Engineer: The target is a type II toxin-antitoxin system HicB family antitoxin from Rhizobium leguminosarum.

Target sequence: MTTYAYAATFEPTSTEGGFIVTFEDVPEAITEGRDMAEAYEMAMDALGVALRAYLQIGKPRPAPVAKGVMISPAPDVVAKIAVIETFQQAGITHHDLADRLGKNENAIRKLLDPDVRTKLPLLLRGLGAMGMRLEIQLRSAEVG

Starting minibinder: SDALEIKRIYFAEQDERLRRRRREIQRRREASGGGDEEANAEYAAATRRLEALARLREEIERAQ

Here is the predicted structure of the unmutated complex.
Amino acid sequence: MTTYAYAATFEPTSTEGGFIVTFEDVPEAITEGRDMAEAYEMAMDALGVALRAYLQIGKPRPAPVAKGVMISPAPDVVAKIAVIETFQQAGITHHDLADRLGKNENAIRKLLDPDVRTKLPLLLRGLGAMGMRLEIQLRSAEVG
Amino acid sequence: SDALEIKRIYFAEQDERLRRRRREIQRRREASGGGDEEANAEYAAATRRLEALARLREEIERAQ
């Protein structure tokens, strides 16, 4: 089972009820928020940016092994990373994926480009075309 | 190293996103002639976040 959730550490900044947020497994992702809700939102965003940076330089993302408050990027960011990673392992060509999706190769280049935004429906179709499904879990927002 | 490059990409993107948001807020401030107190506060907050980001970047780079 593949996960895109990583353990976050919330460190109080003391003076304003704010937090600095770090990820043990993704040390490049560091951010802050003025309260818990903002810190959580900033952490989701920071994690997404950091994981995308790994794709930009052609490196696999770190393994999520640490325990803690589990945070994942926004669903469309997760789906984009998942499409690119799945394609890298699928052993098929851009042309093959284009045929499966009924798209031209330019559309596939954009789909597989980590710097291009793709809406969630097409990302899910891409995963499905490669035999993958994205499942989403709802969790309580209570942290602490 | 790759870790250094990823950190540079991460901080550059976070800085760009904050600066873009601050420019949007500044356009609201200019439209109000400086009378939009909420936009003035948002601009100051964005400035403080850019300063915090710079401090975090320096701490990470020193630890390398």
């Amino acid at each position: 089972m593949t996960t895109y959730a990583y353990a976050a550490t919330f460190e109080p900044t003391s003076t304003e009820g704010g937090f600095i947020v770090t990820f043990e497994d993704v040390p490049e992702a560091i951010t802050e928020g003025r309260d818990m809700a903002e810190a959580y939102e900033m952490a989701m965003d920071a994690l997404g940016v950091a994981l995308r940076a790994y794709l930009q330089i052609g490196k696999p993302r770190p393994a999520p092994v640490a325990k803690g408050v589990m945070i994942s990027p926004a669903p469309d960011v997760v789906a984009k990373i998942a499409v690119i990673e799945t394609f890298q392992q699928a052993g098929i060509t851009h042309h093959d994926l284009a045929d499966r999706l009924g798209k031209n190769e330019n559309a596939i280049r954009k789909l597989l480009d980590p710097d291009v935004r793709t809406k969630l429906p097409l990302l899910l179709r891409g995963l499905g075309a490669m035999g993958m499904r994205l499942e989403i879990q709802l969790r309580s927002a209570e942290v602490g | 190293s790759d870790a250094l490059e990823i950190k540079r990409i991460y901080f550059a993107e976070q800085d760009e996103r904050l600066r873009r948001r601050r420019r949007e807020i500044q356009r609201r401030r200019e439209a109000s002639g400086g009378g939009d107190e909420e936009a003035n506060a948002e601009y100051a907050a964005a400035t403080r976040r850019l300063e915090a980001l710079a401090r975090l970047r320096e701490e990470i780079e020193r630890a390398q």

Analyst: All structures and binding effects discussed here are computed, not measured.

Engineer: The first trial is Phe11Gln, in the binder's first helix, where the phenylalanine rests against the target's Ile30. What happens?

Analyst: It is predicted to diminish binding sharply, and no reliable pose emerges. A polar amide is probably a poor substitute for a ring covering a hydrophobic side chain. The starting sequence remains the working design.

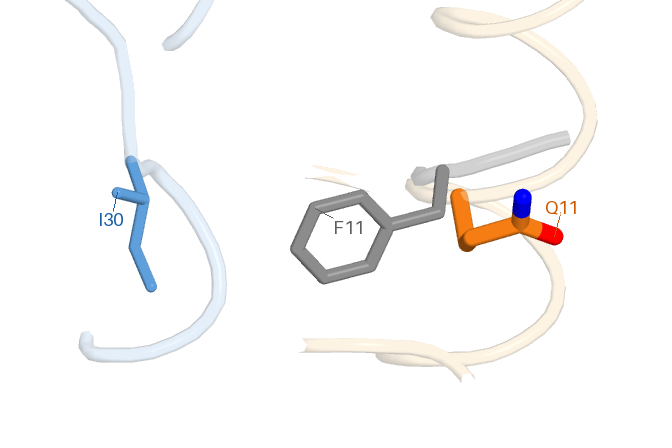
Phe11Gln beside the target's Ile30, with the old side chain in gray, the new one in orange and target residues in blue. In every panel, a dashed line is a polar contact in that particular model; the text counts only contacts that most of the models share.

Engineer: Next is Ala3Leu + Arg17Ala + Leu56Tyr. Ala3 grazes the target's Glu28, Arg17 forms a salt bridge with Asp45 and touches Val49, and Leu56, in the second helix, contacts Ile30.

Analyst: Predicted binding falls steeply, so the set is dropped. The pose is uncertain. Losing the salt bridge or crowding Ile30 could matter, but the effects cannot be separated.

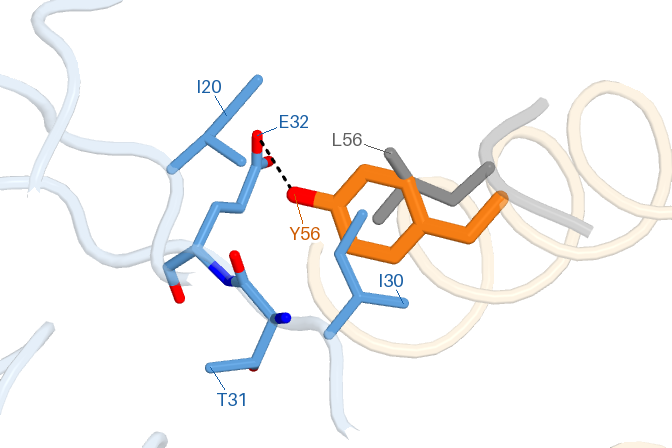
Leu56Tyr with the target's Ile20, Ile30, Thr31 and Glu32.

Engineer: What about Asp2Glu + Ile9Val + Phe11Leu? Asp2 touches the target's Ile57 and pairs with Lys59, Ile9 meets Ala53, and Phe11 covers Ile30.

Analyst: These too are predicted to diminish binding greatly and are discarded. No dependable pose results. Each swap preserves chemical character, so side-chain length and shape may matter, though no single mutation can be blamed.

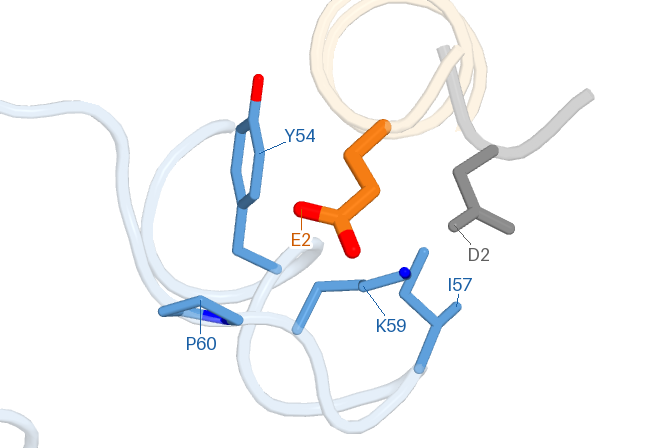
Asp2Glu, overlaid on the earlier design's pose, near the target's Tyr54, Ile57, Lys59 and Pro60.

Engineer: And Arg17Gln alone, at the arginine that reaches the target's Asp45 and Val49?

Analyst: Binding is predicted to diminish, so arginine stays. The new placement is unclear, but neutral glutamine cannot form a salt bridge with Asp45, a plausible cost.

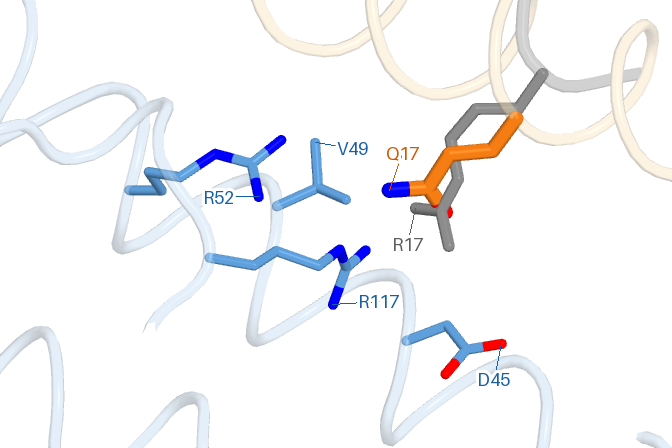
Arg17Gln among the target's Asp45, Val49, Arg52 and Arg117.

Engineer: Ala3Asp changes the alanine that just brushes the target's Glu28.

Analyst: That is predicted to diminish binding and is not kept. Without a trustworthy pose, I can only suggest repulsion between the new carboxylate and Glu28.

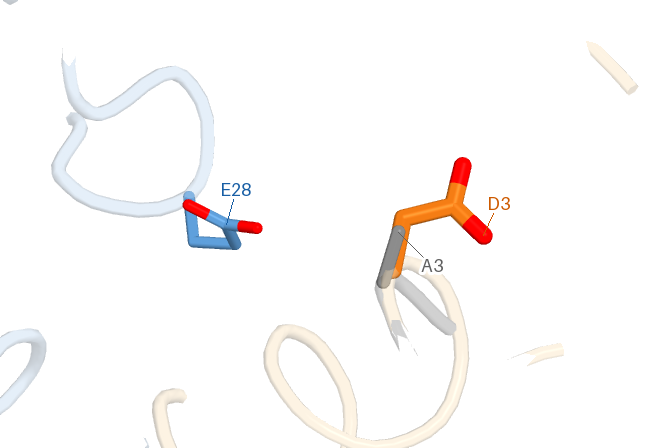
Ala3Asp near the target's Glu28.

Engineer: How does Asp2Ala + Glu13Asp + Gln14Glu fare? Asp2 and Glu13 form salt bridges with the target's Lys59 and Arg52, respectively. Asp2 also touches Ile57, while Glu13 and Gln14 lie against Val49.

Analyst: Predicted binding declines, and the working design stands. The pose is unresolved. The set removes one acid, shortens another and adds a third near hydrophobic Val49, any of which might contribute.

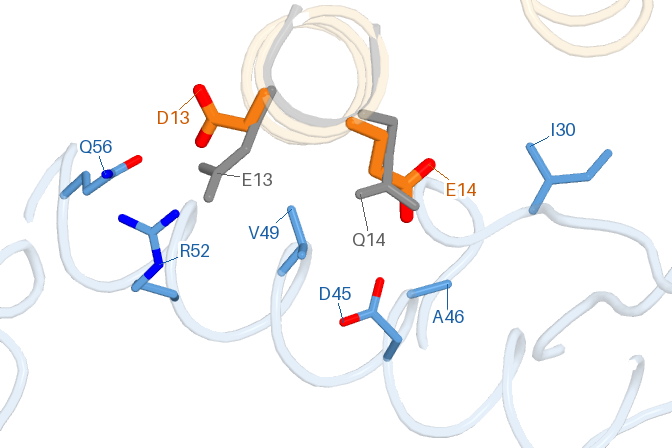
Gln14Glu and Glu13Asp, overlaid on the earlier design's pose, around the target's Asp45, Ala46, Val49 and Arg52.

Engineer: In the second helix, Arg49Leu replaces an arginine lying against the target's Met42.

Analyst: A large loss of binding is predicted, so it is rejected. No convincing pose appears. Leucine would seem to suit methionine, so that contact does not explain the result. Perhaps the nearby target acids favor a polar partner.

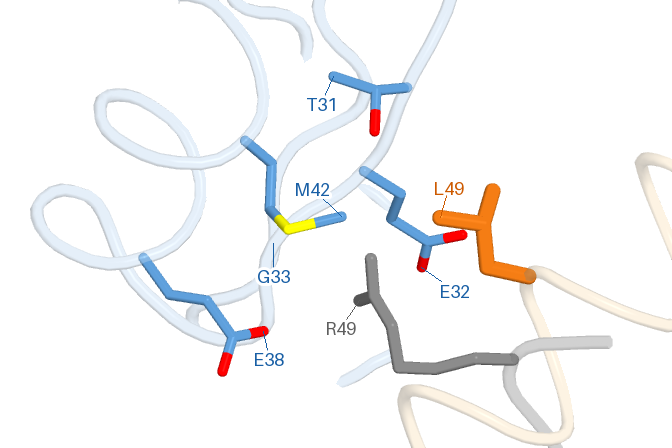
Arg49Leu near the target's Glu32, Glu38 and Met42.

Engineer: Ala52Ser is on the same helix, where the alanine makes no consistent target contact.

Analyst: It is predicted to boost binding and enters the working design. Ser52 touches the target's Glu32 and hydrogen bonds to it. The small hydroxyl probably gives that strand residue a partner without crowding it.

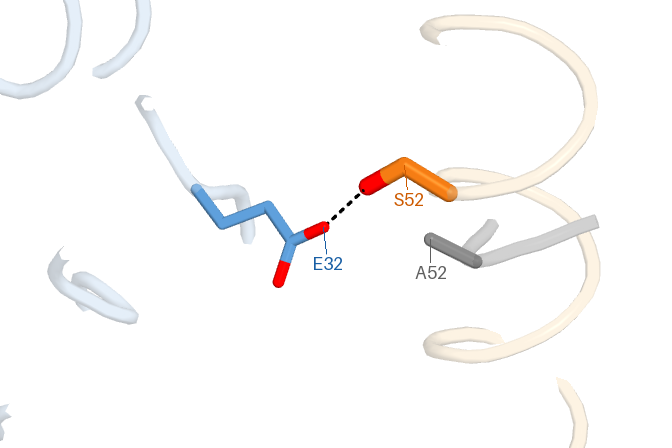
Ala52Ser beside the target's Glu32.

Engineer: Then Leu56Asn. In the working design, this leucine nestles against the target's Ile20, Ile30 and Thr31.

Analyst: The mutation is predicted to diminish binding, and leucine is retained. Asn56 has no stable contact. The binder's Phe11 also loses Ile30, Gln14 loses Val49, and Arg48 moves away from the like-charged Arg34 of the target. Leucine's hydrophobic bulk seems to help seat both helices.

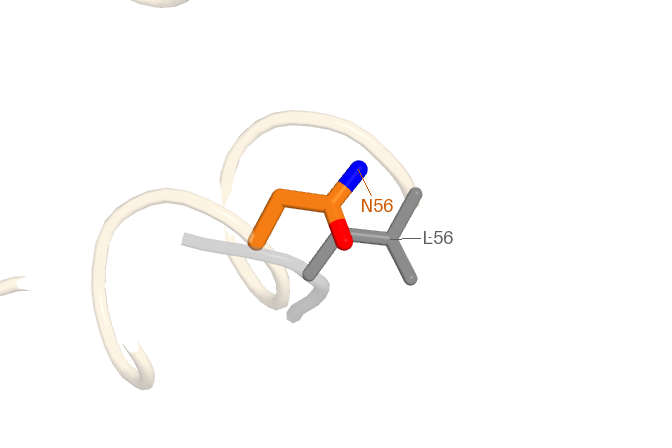
Leu56Asn, with the old binder overlaid on the new pose and no target residue close enough to draw.

Engineer: What does Glu5Asp do? Glu5 leans on the target's Ile57 from the first helix.

Analyst: Predicted binding weakens, so Glu5 stays. Aspartate keeps the charge but no longer holds the contact, probably because it is one methylene shorter.

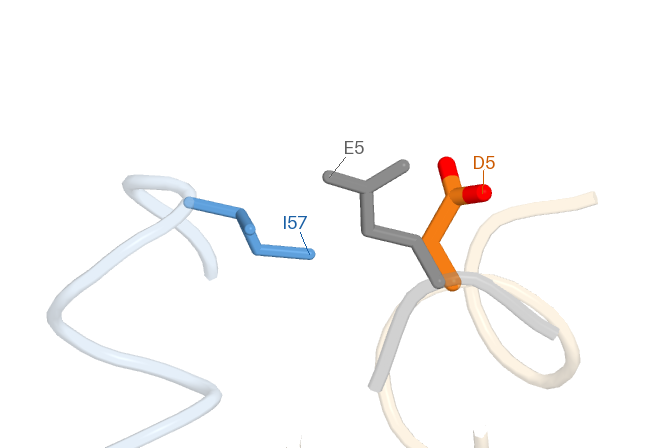
Glu5Asp near the target's Ile57.

Engineer: Gln14Met alters the glutamine that sits against the target's Val49.

Analyst: This one is predicted to boost binding and is carried forward. Met14 keeps Val49 and adds Ala46, while the binder's Arg49 gains packing against Glu38. A flexible, nonpolar side chain likely suits this hydrophobic helix face better than an amide.

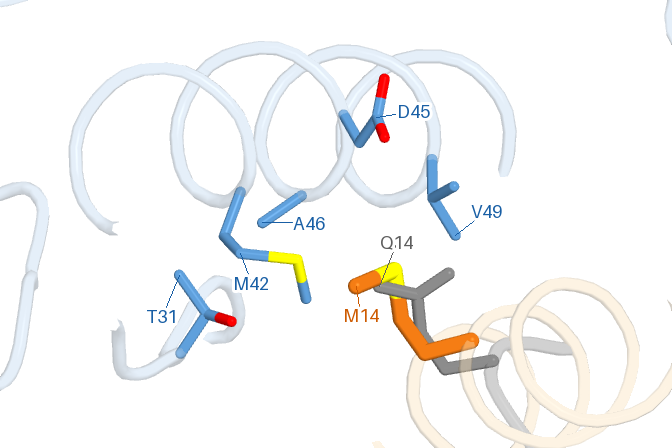
Gln14Met with the target's Met42, Asp45, Ala46 and Val49.

Engineer: What about Arg49Thr, now that the arginine lies along the target's Glu38 and forms a salt bridge with it?

Analyst: It is predicted to diminish binding and is set aside. Thr49 only skims Glu32 and Met42, and the binder's Leu56 loses Thr31. Threonine may be too short to span the gap.

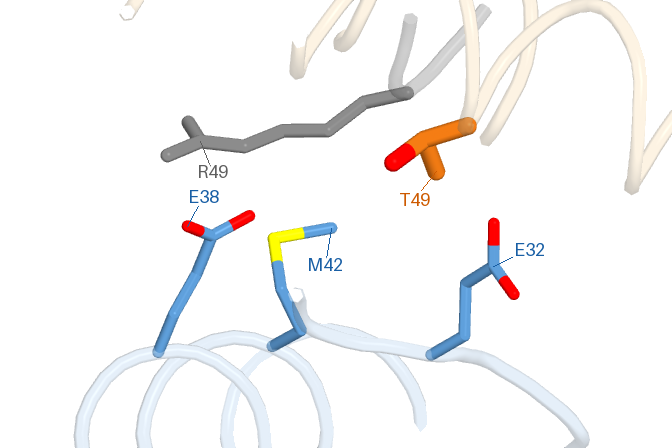
Arg49Thr near the target's Glu32, Glu38 and Met42.

Engineer: Next comes Glu13Ile + Arg49Phe + Leu56Ala. Glu13 contacts the target's Val49 and Arg52, Arg49 pairs with Glu38, and Leu56 rests on Ile30 and Thr31.

Analyst: Together they are predicted to diminish binding severely, and none is kept. Ile13 touches the same residues without a salt bridge, Phe49 shifts to Thr31 and Glu32, and Ala56 loses steady contact. The binder's Ser52 also loses its hydrogen bond, and Arg48 again leaves Arg34. The combined loss of polar pairing and packing probably outweighs the new contacts.

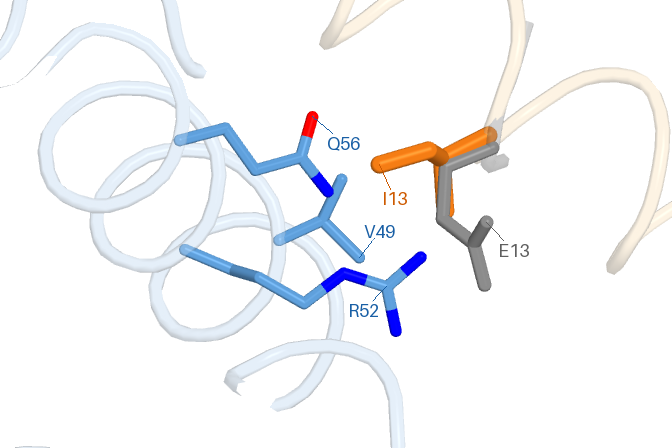
Glu13Ile with the target's Val49, Arg52 and Gln56.

Engineer: Ile25Ala changes a first-helix residue with no lasting target contact.

Analyst: A boost in binding is predicted, and it joins the working design. Ala25 makes no steady contact either, but the binder's Arg21, a helical turn away, gains a salt bridge to Asp45. The effect is presumably indirect, perhaps through alanine's preference for helices.

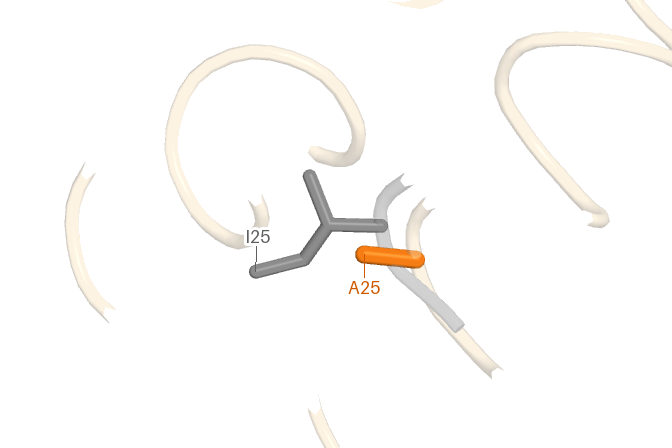
Ile25Ala, with no target residue close enough to draw.

Engineer: How about Tyr10Phe + Arg49His + Ile60Thr? Tyr10 sits among the target's Glu28, Ala29, Ile30, Ala46, Val49 and Ala50, and hydrogen bonds to the Ile30 backbone. Arg49 touches Met42 and pairs with Glu38, and Ile60 contacts Ile30.

Analyst: The combination is predicted to boost binding and becomes the working design. Phe10 keeps the hydrophobic contacts but loses Glu28 and the hydrogen bond. His49 touches Glu38 and Met42 without a salt bridge, and Thr60 has no consistent contact. These losses do not explain the gain, and no mutation can be credited alone.

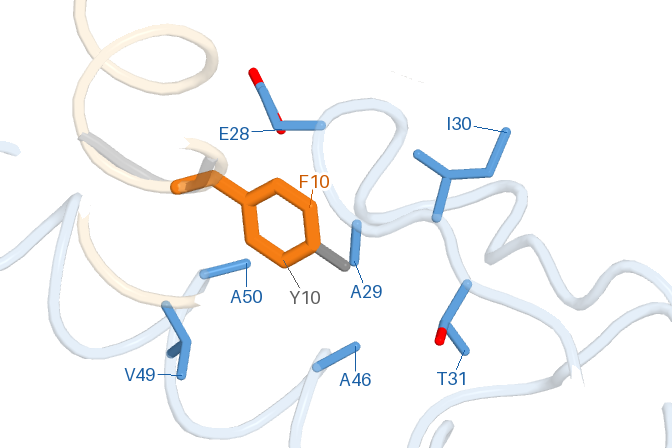
Tyr10Phe among the target's Glu28, Ala29, Ile30, Ala46, Val49 and Ala50.

Engineer: Glu13Arg reverses the charge of the residue that touches the target's Val49 and pairs with Arg52.

Analyst: Predicted binding is essentially unchanged, so Glu13 stays. Arg13 keeps Val49, hydrogen bonds to Gln56 and forms a salt bridge with Asp115, while the binder's Arg17 loses Val49. The new interactions may simply offset the old ones.

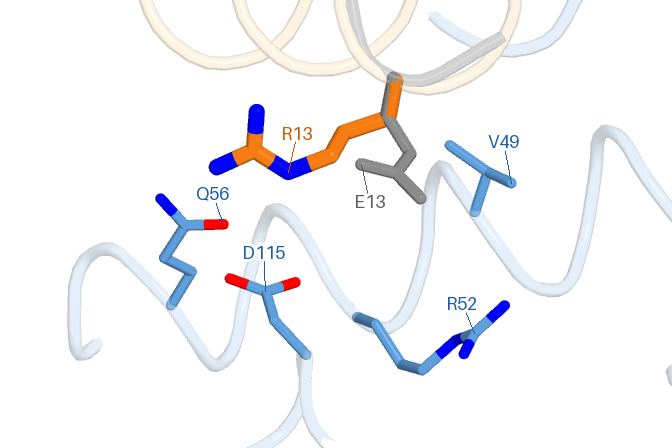
Glu13Arg with the target's Val49, Arg52, Gln56 and Asp115.

Engineer: Which design is best overall?

Analyst: The one carrying Tyr10Phe + Gln14Met + Ile25Ala + Arg49His + Ala52Ser + Ile60Thr. It is predicted to bind far better than the start, with a confidently modelled interface.

Final sequence: SDALEIKRIFFAEMDERLRRRRREAQRRREASGGGDEEANAEYAAATRHLESLARLREETERAQ

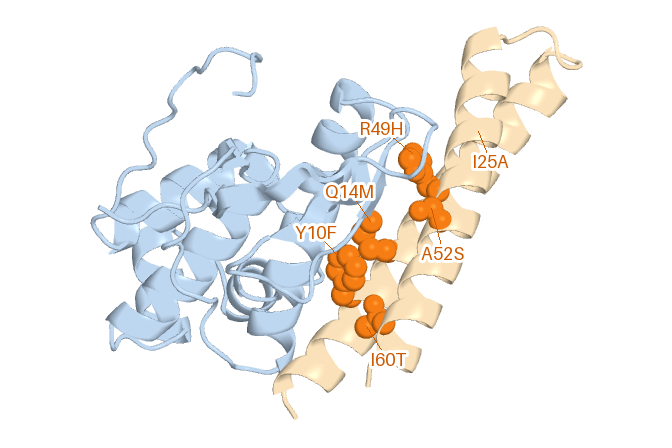
The final complex, with the target in pale blue, the binder in pale orange and side chains that differ from the start as orange spheres.

Engineer: What does this target want from a binder?

Analyst: The predictions favor hydrophobic coverage of the target's Ile30 and its helix face at Ala46, Val49 and Ala50. On the binder, that means aromatic rings at positions 10 and 11, methionine at 14 and leucine at 56, with Ile6 and Ile9 extending the patch toward Ala53, Tyr54 and Ile57.

Around that core, they favor polar partners: Arg17 and Arg21 for the target's Asp45, Ser52 and Arg55 for Glu32, Arg48 for Glu38, and Asp2 for Lys59. Binder position 13 accepts a long side chain of either charge, and position 49 appears to suit arginine or histidine. Away from the contacts, alanine is favored over isoleucine at 25.

The predictions argue against polar amides at binder positions 11 and 56, an acid at 3, shortening Glu5, replacing Arg17 with glutamine, and leucine or threonine at 49.